# Varying a minibinder against a bacterial DUF86 domain-containing protein

The target is a DUF86 domain-containing protein from bacteria.

Target sequence: MDNVKNDAYYIKRLKQDLEFVVTHMKNVDIEELNANEVLLDSMLFRMIQISENAKKLSDEYKLHRGNVPWNAIYGLRNRIVHDYGNVDLNVVFETLKPDIPELLEII

Starting binder sequence: QNNYKSLSSSRKEEALKKAEAEVKAIFKKVFAALAADDDDDEFFSDDIVDEFISSDENYYDALEAL

Predicted complex (target, then binder):
């Protein structure tokens, strides 16, 4: 079977990354996130992957998902890339803890 | 057998330290490559992504083994 990179491929990648975030942020508060360098970097990478894979989805797919905040998802990569090492931890935590689980449910 | 749990735990802690060092090294490579890229639409290569995910999963596997 050809490994074609289509919407199904990118949605699988997106859901894997979203589920990884939900799993590893369970029972994590902002102080724990700040103290755990590996966790923080892992979560930042997943957010970048989510942003980039969401950009790869077809316009047709996104049309059927109008309730998903696509433009906000696209902005994740740029905020992390431009501010690496200086990322606002409160913004990151609010993305990871409440926003990612909500996104997983609607994507 | 009185020391086997201690030896096993020591080996698991050493494996975790090694896995942590490896995943931190990959993070540096990934973010350095990303910072050097001027194109906002640039994706990570599949090889870099695979290396990151493998190292990340290995770290969390080692952590859970403790």
């Amino acid at each position: 079977m050809d490994n074609v990179k289509n919407d199904a491929y990118y949605i699988k990648r997106l859901k894997q990354d979203l589920e990884f975030v939900v799993t590893h942020m369970k029972n994590v508060d902002i102080e724990e996130l700040n103290a755990n360098e590996v966790l923080l970097d892992s979560m930042l990478f997943r957010m970048i992957q989510i942003s980039e894979n969401a950009k790869k989805l077809s316009d047709e797919y996104k049309l059927h998902r109008g309730n998903v905040p696509w433009n906000a998802i696209y902005g994740l990569r740029n905020r992390i890339v431009h501010d690496y090492g200086n990322v606002d931890l409160n913004v990151v935590f609010e993305t990871l803890k409440p926003d990612i689980p909500e996104l997983l449910e609607i994507i | 057998q009185n020391n086997y749990k201690s030896l096993s735990s020591s080996r698991k802690e050493e494996a975790l330290k090694k896995a942590e060092a490896e995943v931190k090294a990959i993070f540096k490579k990934v973010f350095a490559a990303l910072a050097a890229d001027d194109d906002d639409d640039e994706f990570f290569s599949d090889d870099i992504v695979d290396e990151f995910i493998s190292s990340d999963e290995n770290y969390y596997d080692a952590l859970e083994a403790l």

All structures and binding outcomes here are computed predictions, not laboratory measurements.

## The two binder helices

Trial 1, F27->Q/D56->F, is predicted to impair binding. In the starting binder, F27 on helix 1 rests against target D41, while D56 on helix 2 hydrogen-bonds to target S42 and forms a salt bridge with target R46. The variant cannot be placed reliably. Losing either the aromatic ring or the charge pair could be responsible, and the start remains the working design.

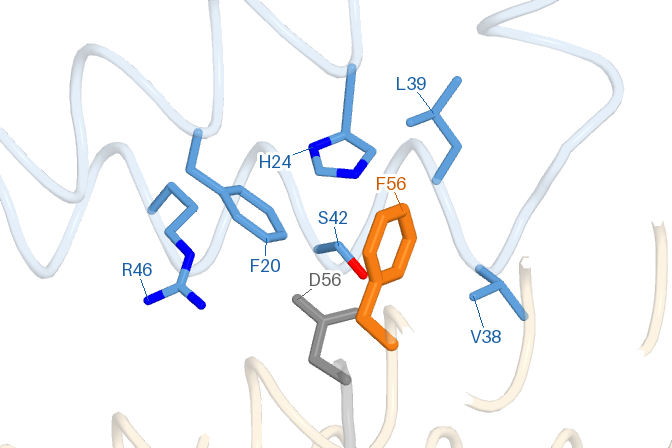
Binder D56->F near target F20, S42 and R46, with the old side chain gray, the new one orange and target residues blue. These views use one predicted model apiece and draw its polar contacts as dashes; only those that persist from model to model count as bonds in the text.

In trial 2, E20->Y/Y59->D comes out far behind in the prediction. Binder E20 and Y59 reach target V38 from different helices, and neither replacement has a dependable modelled position. A short, charged aspartate probably covers valine poorly, although the bulky new tyrosine may also contribute.

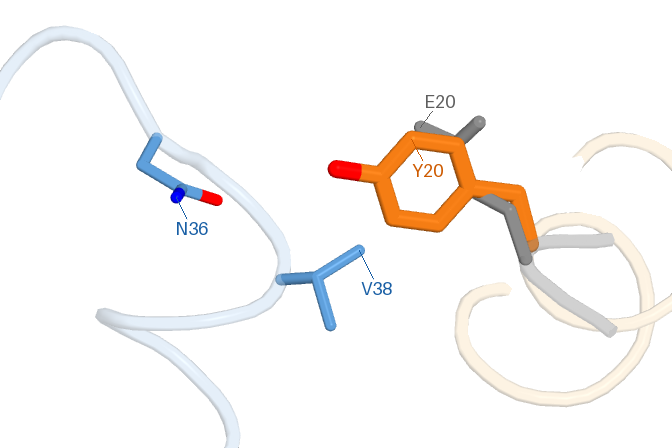
Binder E20->Y beside target N36 and V38, with the variant laid onto the earlier design's pose.

## Helix 1 and the connecting loop

Trial 3, F31->V/D37->L, is predicted to improve binding. Binder V31 keeps the contact with target Y84, and L37, like the aspartate before it, only grazes target R77. Elsewhere, binder D38 and D39 gain backbone hydrogen bonds to R77, and target I48 exchanges binder F44 for F27. The benefit may lie in this rearrangement, which cannot be assigned to either change alone. Both enter the working design.

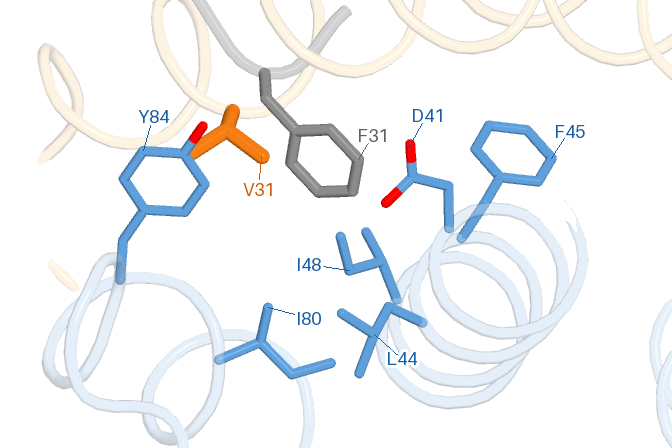
Binder F31->V among target F45, I48, I80 and Y84.

With D39->H/V49->E in trial 4, predicted binding is essentially unchanged. Binder H39 gives up the aspartate's hydrogen bonds to target R77 and H82, while other loop residues take over backbone bonding to R77. Binder E49 gains a salt bridge to target R13 but sits near the like charge of target E52. Gains and losses plausibly cancel, and neither change is kept.

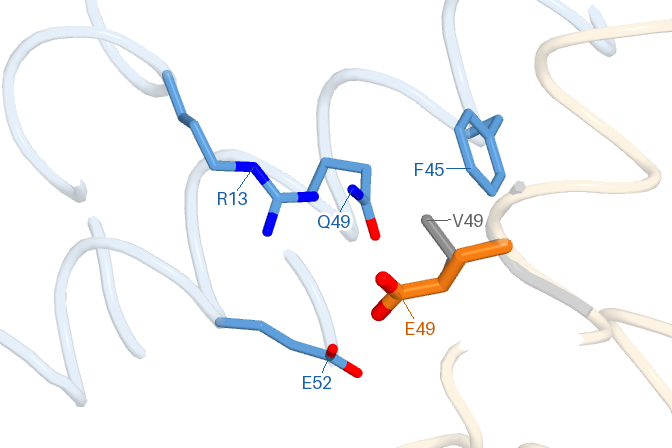
Binder V49->E with target R13, F45, Q49 and E52.

## Side chains along the helical faces

Predicted binding is much weaker in trial 5, D46->A/Y59->T. Alanine cannot maintain the salt bridge from binder D46 to target K5, and threonine offers target V38 less surface than binder Y59 does. Either loss could matter, but the variant's placement is too uncertain to show new contacts.

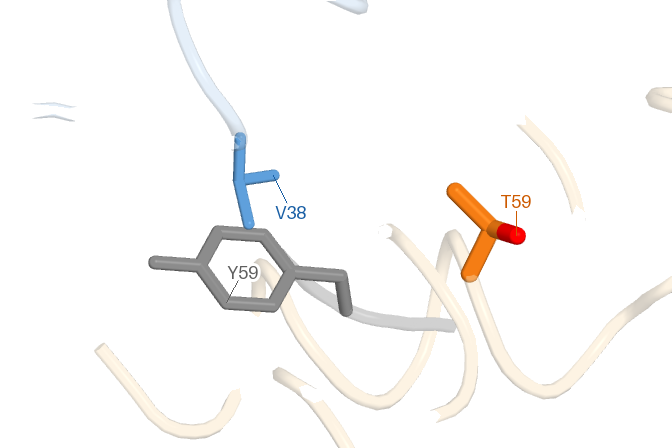
Binder Y59->T beside target V38, superimposed on the earlier design's pose.

Trial 6 makes the single change V31->M and comes out ahead in the prediction. Where binder V31 touches only target Y84, methionine also reaches target I80 and V81. Its long, flexible, nonpolar side chain seems to fit this hydrophobic patch more fully than valine does. M31 joins L37 in the working design.

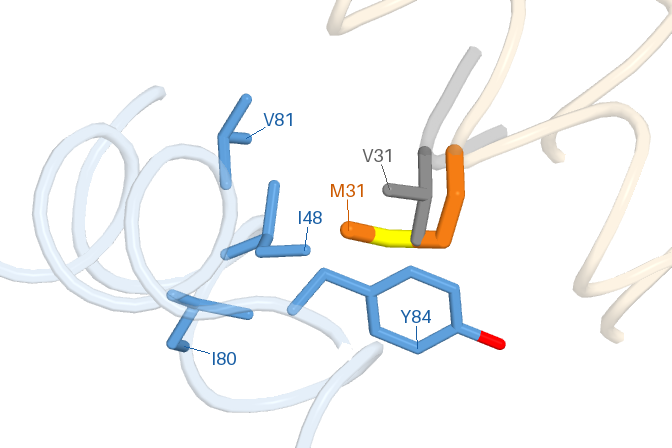
Binder V31->M with target I48, I80, V81 and Y84.

The variant in trial 7, A35->F/Y60->V, is expected to be a much weaker binder. Binder F35 rests on target V81, which alanine scarcely reaches, and V60 still meets target F20 and H24. These contacts do not explain the drop. Crowding at position 35 and thinner coverage of the two target rings are both possible.

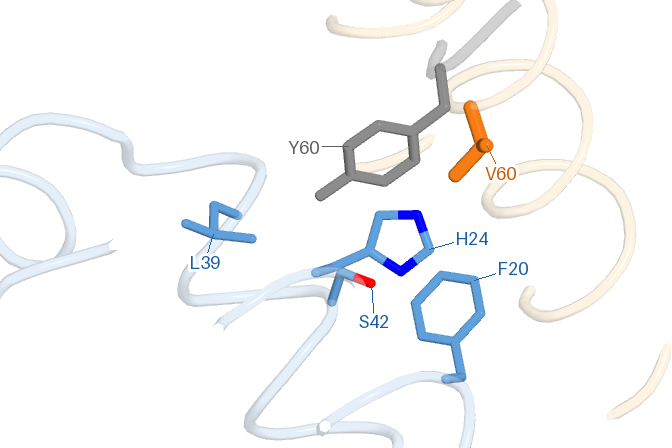
Binder Y60->V near target F20, H24, L39 and S42.

Trial 8, F52->T, is predicted to impair binding severely. Binder F52 lies against target S42 and F45, and with threonine no convincing bound arrangement emerges. Because this change stands alone, it singles out position 52 as important, probably because a small polar side chain cannot replace a ring against target F45.

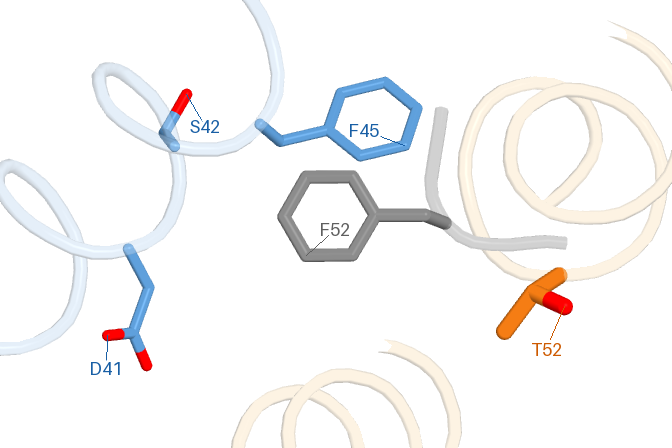
Binder F52->T with target D41, S42 and F45, overlaid on the earlier design's pose.

In trial 9, V23->L falls behind in the prediction. Binder V23 sits against target V38, whereas the larger leucine only brushes it, and neighboring binder K24 loses its packing with target E37 and V38. Both side chains are hydrophobic, so the difference is likely one of shape.

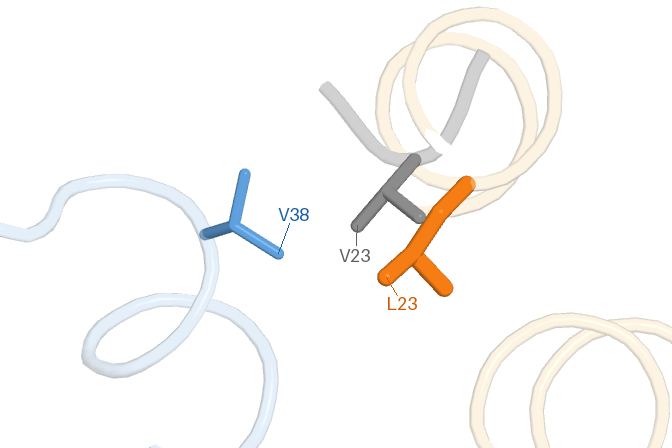
Binder V23->L beside target V38.

For I53->Q/D56->R, trial 10, predicted binding is far weaker. In the working design, I53 contacts target F45 and D56 bonds to target S42 and R46; the variant has no trustworthy placement. Arginine would bring a positive charge toward R46, and glutamine a polar group toward F45. Either mismatch could account for the result.

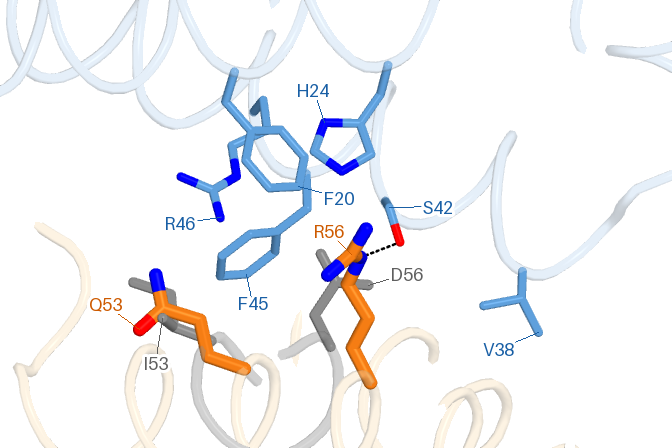
Binder I53->Q/D56->R near target F20, S42, F45 and R46.

Trial 11, F27->Q/L34->I, is expected to give a weaker binder. Binder F27 spans target D41, L44, F45 and Y84. Glutamine keeps only D41 of these, while hydrogen-bonding to target S42 and the backbone of target V38. Binder I34 retains target I48 but loses R77 and V81, and the salt bridge from binder K24 to target E37 also goes. The new hydrogen bonds apparently do not repay these combined losses.

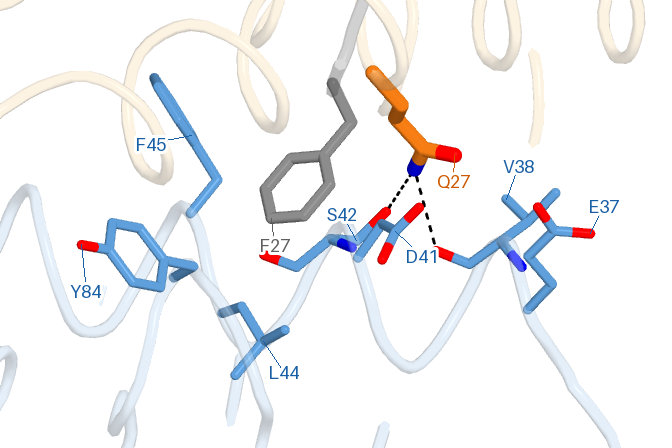
Binder F27->Q among target V38, D41, S42, L44, F45 and Y84.

The pair E20->Y/Y60->S in trial 12 comes out far behind in the prediction. Binder E20 contacts target V38 and Y60 covers target F20 and H24, but their replacements cannot be located with confidence. Trial 7 also shrinks position 60 and trial 2 also includes Y20, so both changes remain suspects.

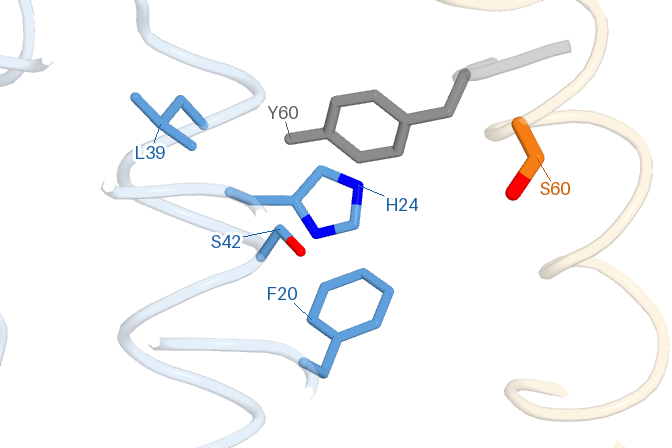
Binder Y60->S near target F20 and H24, with the variant laid onto the earlier design's pose.

## The loop and its surroundings

Trial 13, L34->F, is predicted to impair binding greatly. Phenylalanine meets the same target residues as leucine: I48, R77 and V81. However, the binder loop loses backbone hydrogen bonds from D38 and D39 to target R77, and from D39 to target N78. The larger ring may displace the loop, which suggests that a change can keep its own contacts while costing those nearby.

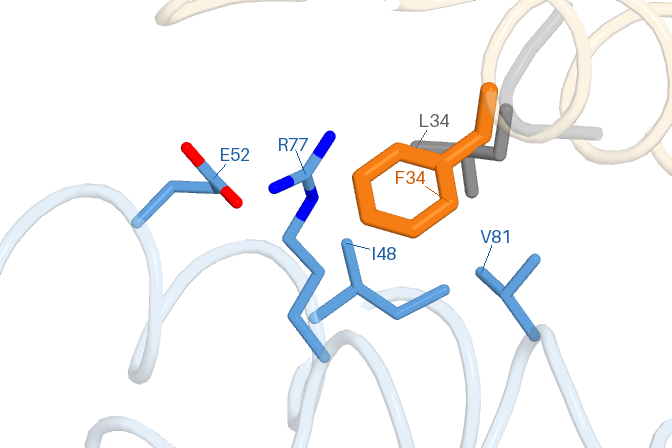
Binder L34->F with target I48, E52, R77 and V81.

With F44->L in trial 14, predicted binding is much stronger. Binder F44 has no persistent target contact in the working design, whereas leucine lies against target E52 and makes a backbone hydrogen bond to it. Binder D40, E42 and F43 gain contacts with target N78, R77 and K55, respectively, as D38 and D39 lose some of theirs. Leucine probably lets the loop settle more favorably, and it is carried forward with M31 and L37.

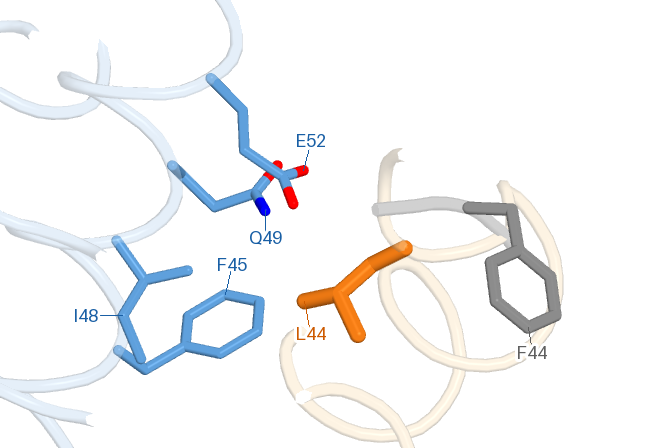
Binder F44->L near target F45, I48, Q49 and E52.

## Charges and packing around helix 2

Trial 15, D56->E, leaves predicted binding about the same. Binder E56 preserves the hydrogen bond to target S42 and the salt bridge to R46, and adds contact with target F20. The site appears to accept either length of acidic side chain. The working design keeps D56.

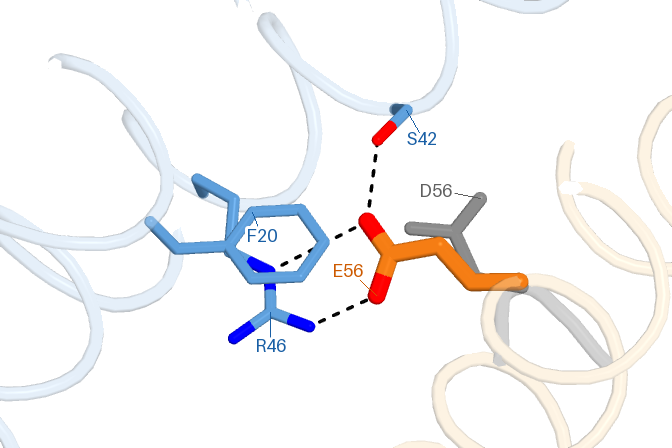
Binder D56->E with target F20, S42 and R46.

In trial 16, D46->L is expected to make a far weaker binder. The salt bridge to target K5 disappears, and leucine finds no lasting partner. Binder D40 and E42 also lose their hydrogen bonds to target N78 and R77. This single change supports a role for the acid, perhaps including holding the adjacent loop in place.

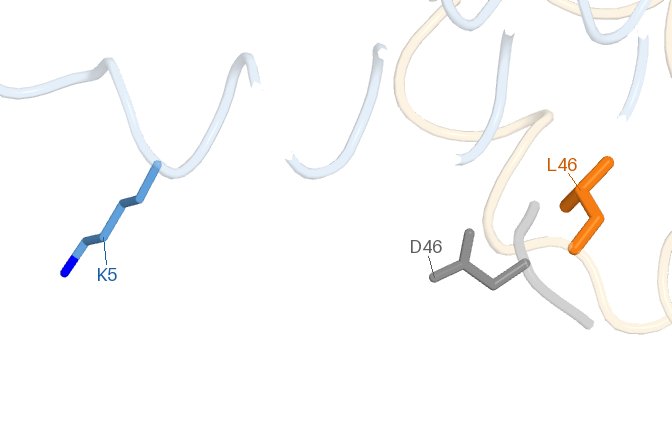
Binder D46->L beside target K5.

Trial 17, E42->K/F52->W, comes out behind in the prediction. Binder K42 keeps the backbone hydrogen bond to target R77, and W52 adds target D41 to its contacts with S42 and F45. Meanwhile, binder M31 loses target I80 and V81. Tryptophan's bulk may shift the helices, but the charge reversal in the loop cannot be excluded.

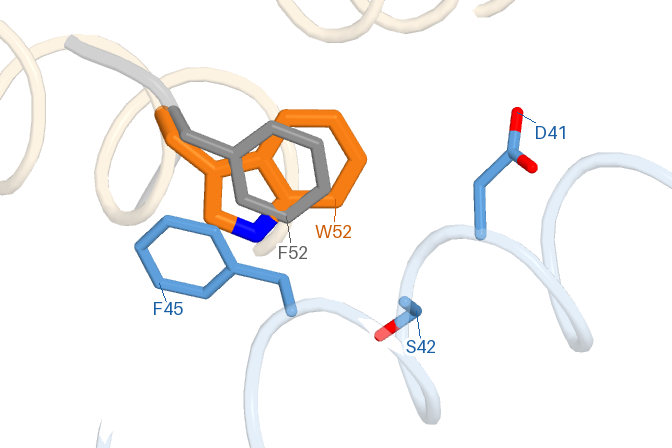
Binder F52->W with target D41, S42 and F45.

For V49->I in trial 18, the prediction is roughly level with the working design. Isoleucine meets target F45 and Q49 just as valine does, while the binder loop trades some contacts. The extra carbon seems to offer little, and V49 stays.

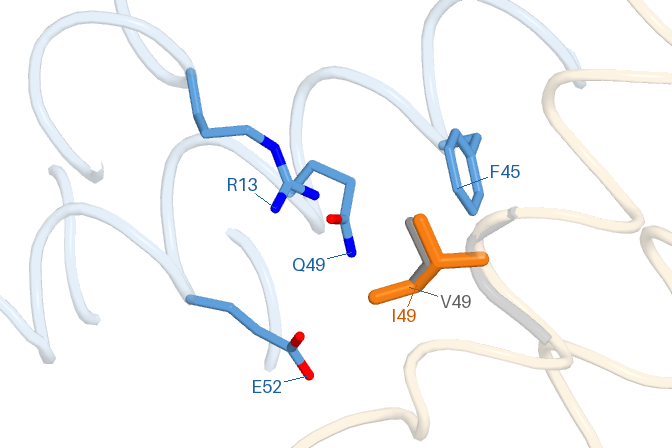
Binder V49->I near target R13, F45, Q49 and E52.

## The whole interface

The best design of the series is that of trial 14. It differs from the start by F31->M/D37->L/F44->L and is predicted to bind much more strongly, with a confidently modelled interface.

Final binder sequence: QNNYKSLSSSRKEEALKKAEAEVKAIFKKVMAALAALDDDDEFLSDDIVDEFISSDENYYDALEAL

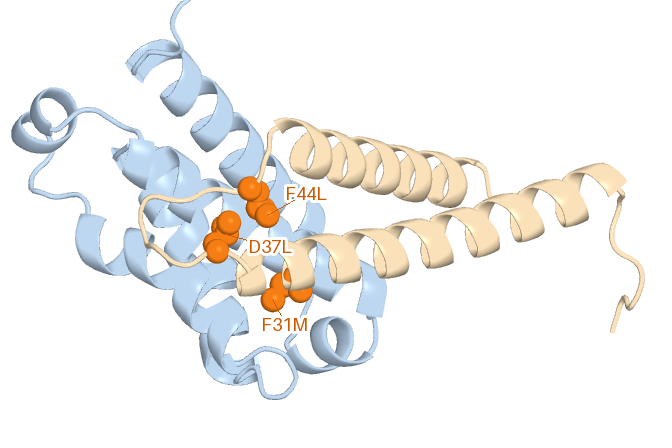
The final complex, with the target pale blue, the binder pale orange and the side chains of F31->M/D37->L/F44->L as orange spheres.

The predictions favor a binder with well-fitted nonpolar side chains on both helices. On helix 1, these are methionine at 31 for target I80, V81 and Y84, leucine at 34 for target I48, R77 and V81, and valine at 23 for target V38. On helix 2, phenylalanine at 52 covers target F45, and position 49 accepts valine or isoleucine. Binder F27, I53, Y59 and Y60 also look worth keeping, although they are tested only in paired changes.

Around this packing, the predictions favor aspartate at binder position 46 for target K5, and either acid at 56 for target S42 and R46. In the loop, they prefer leucine to phenylalanine at binder position 44, with backbone hydrogen bonds to target E52 and R77. The changes to avoid are extra bulk at binder positions 23 and 34, a small polar residue at 52, and loss of the acid at 46 and probably at 56.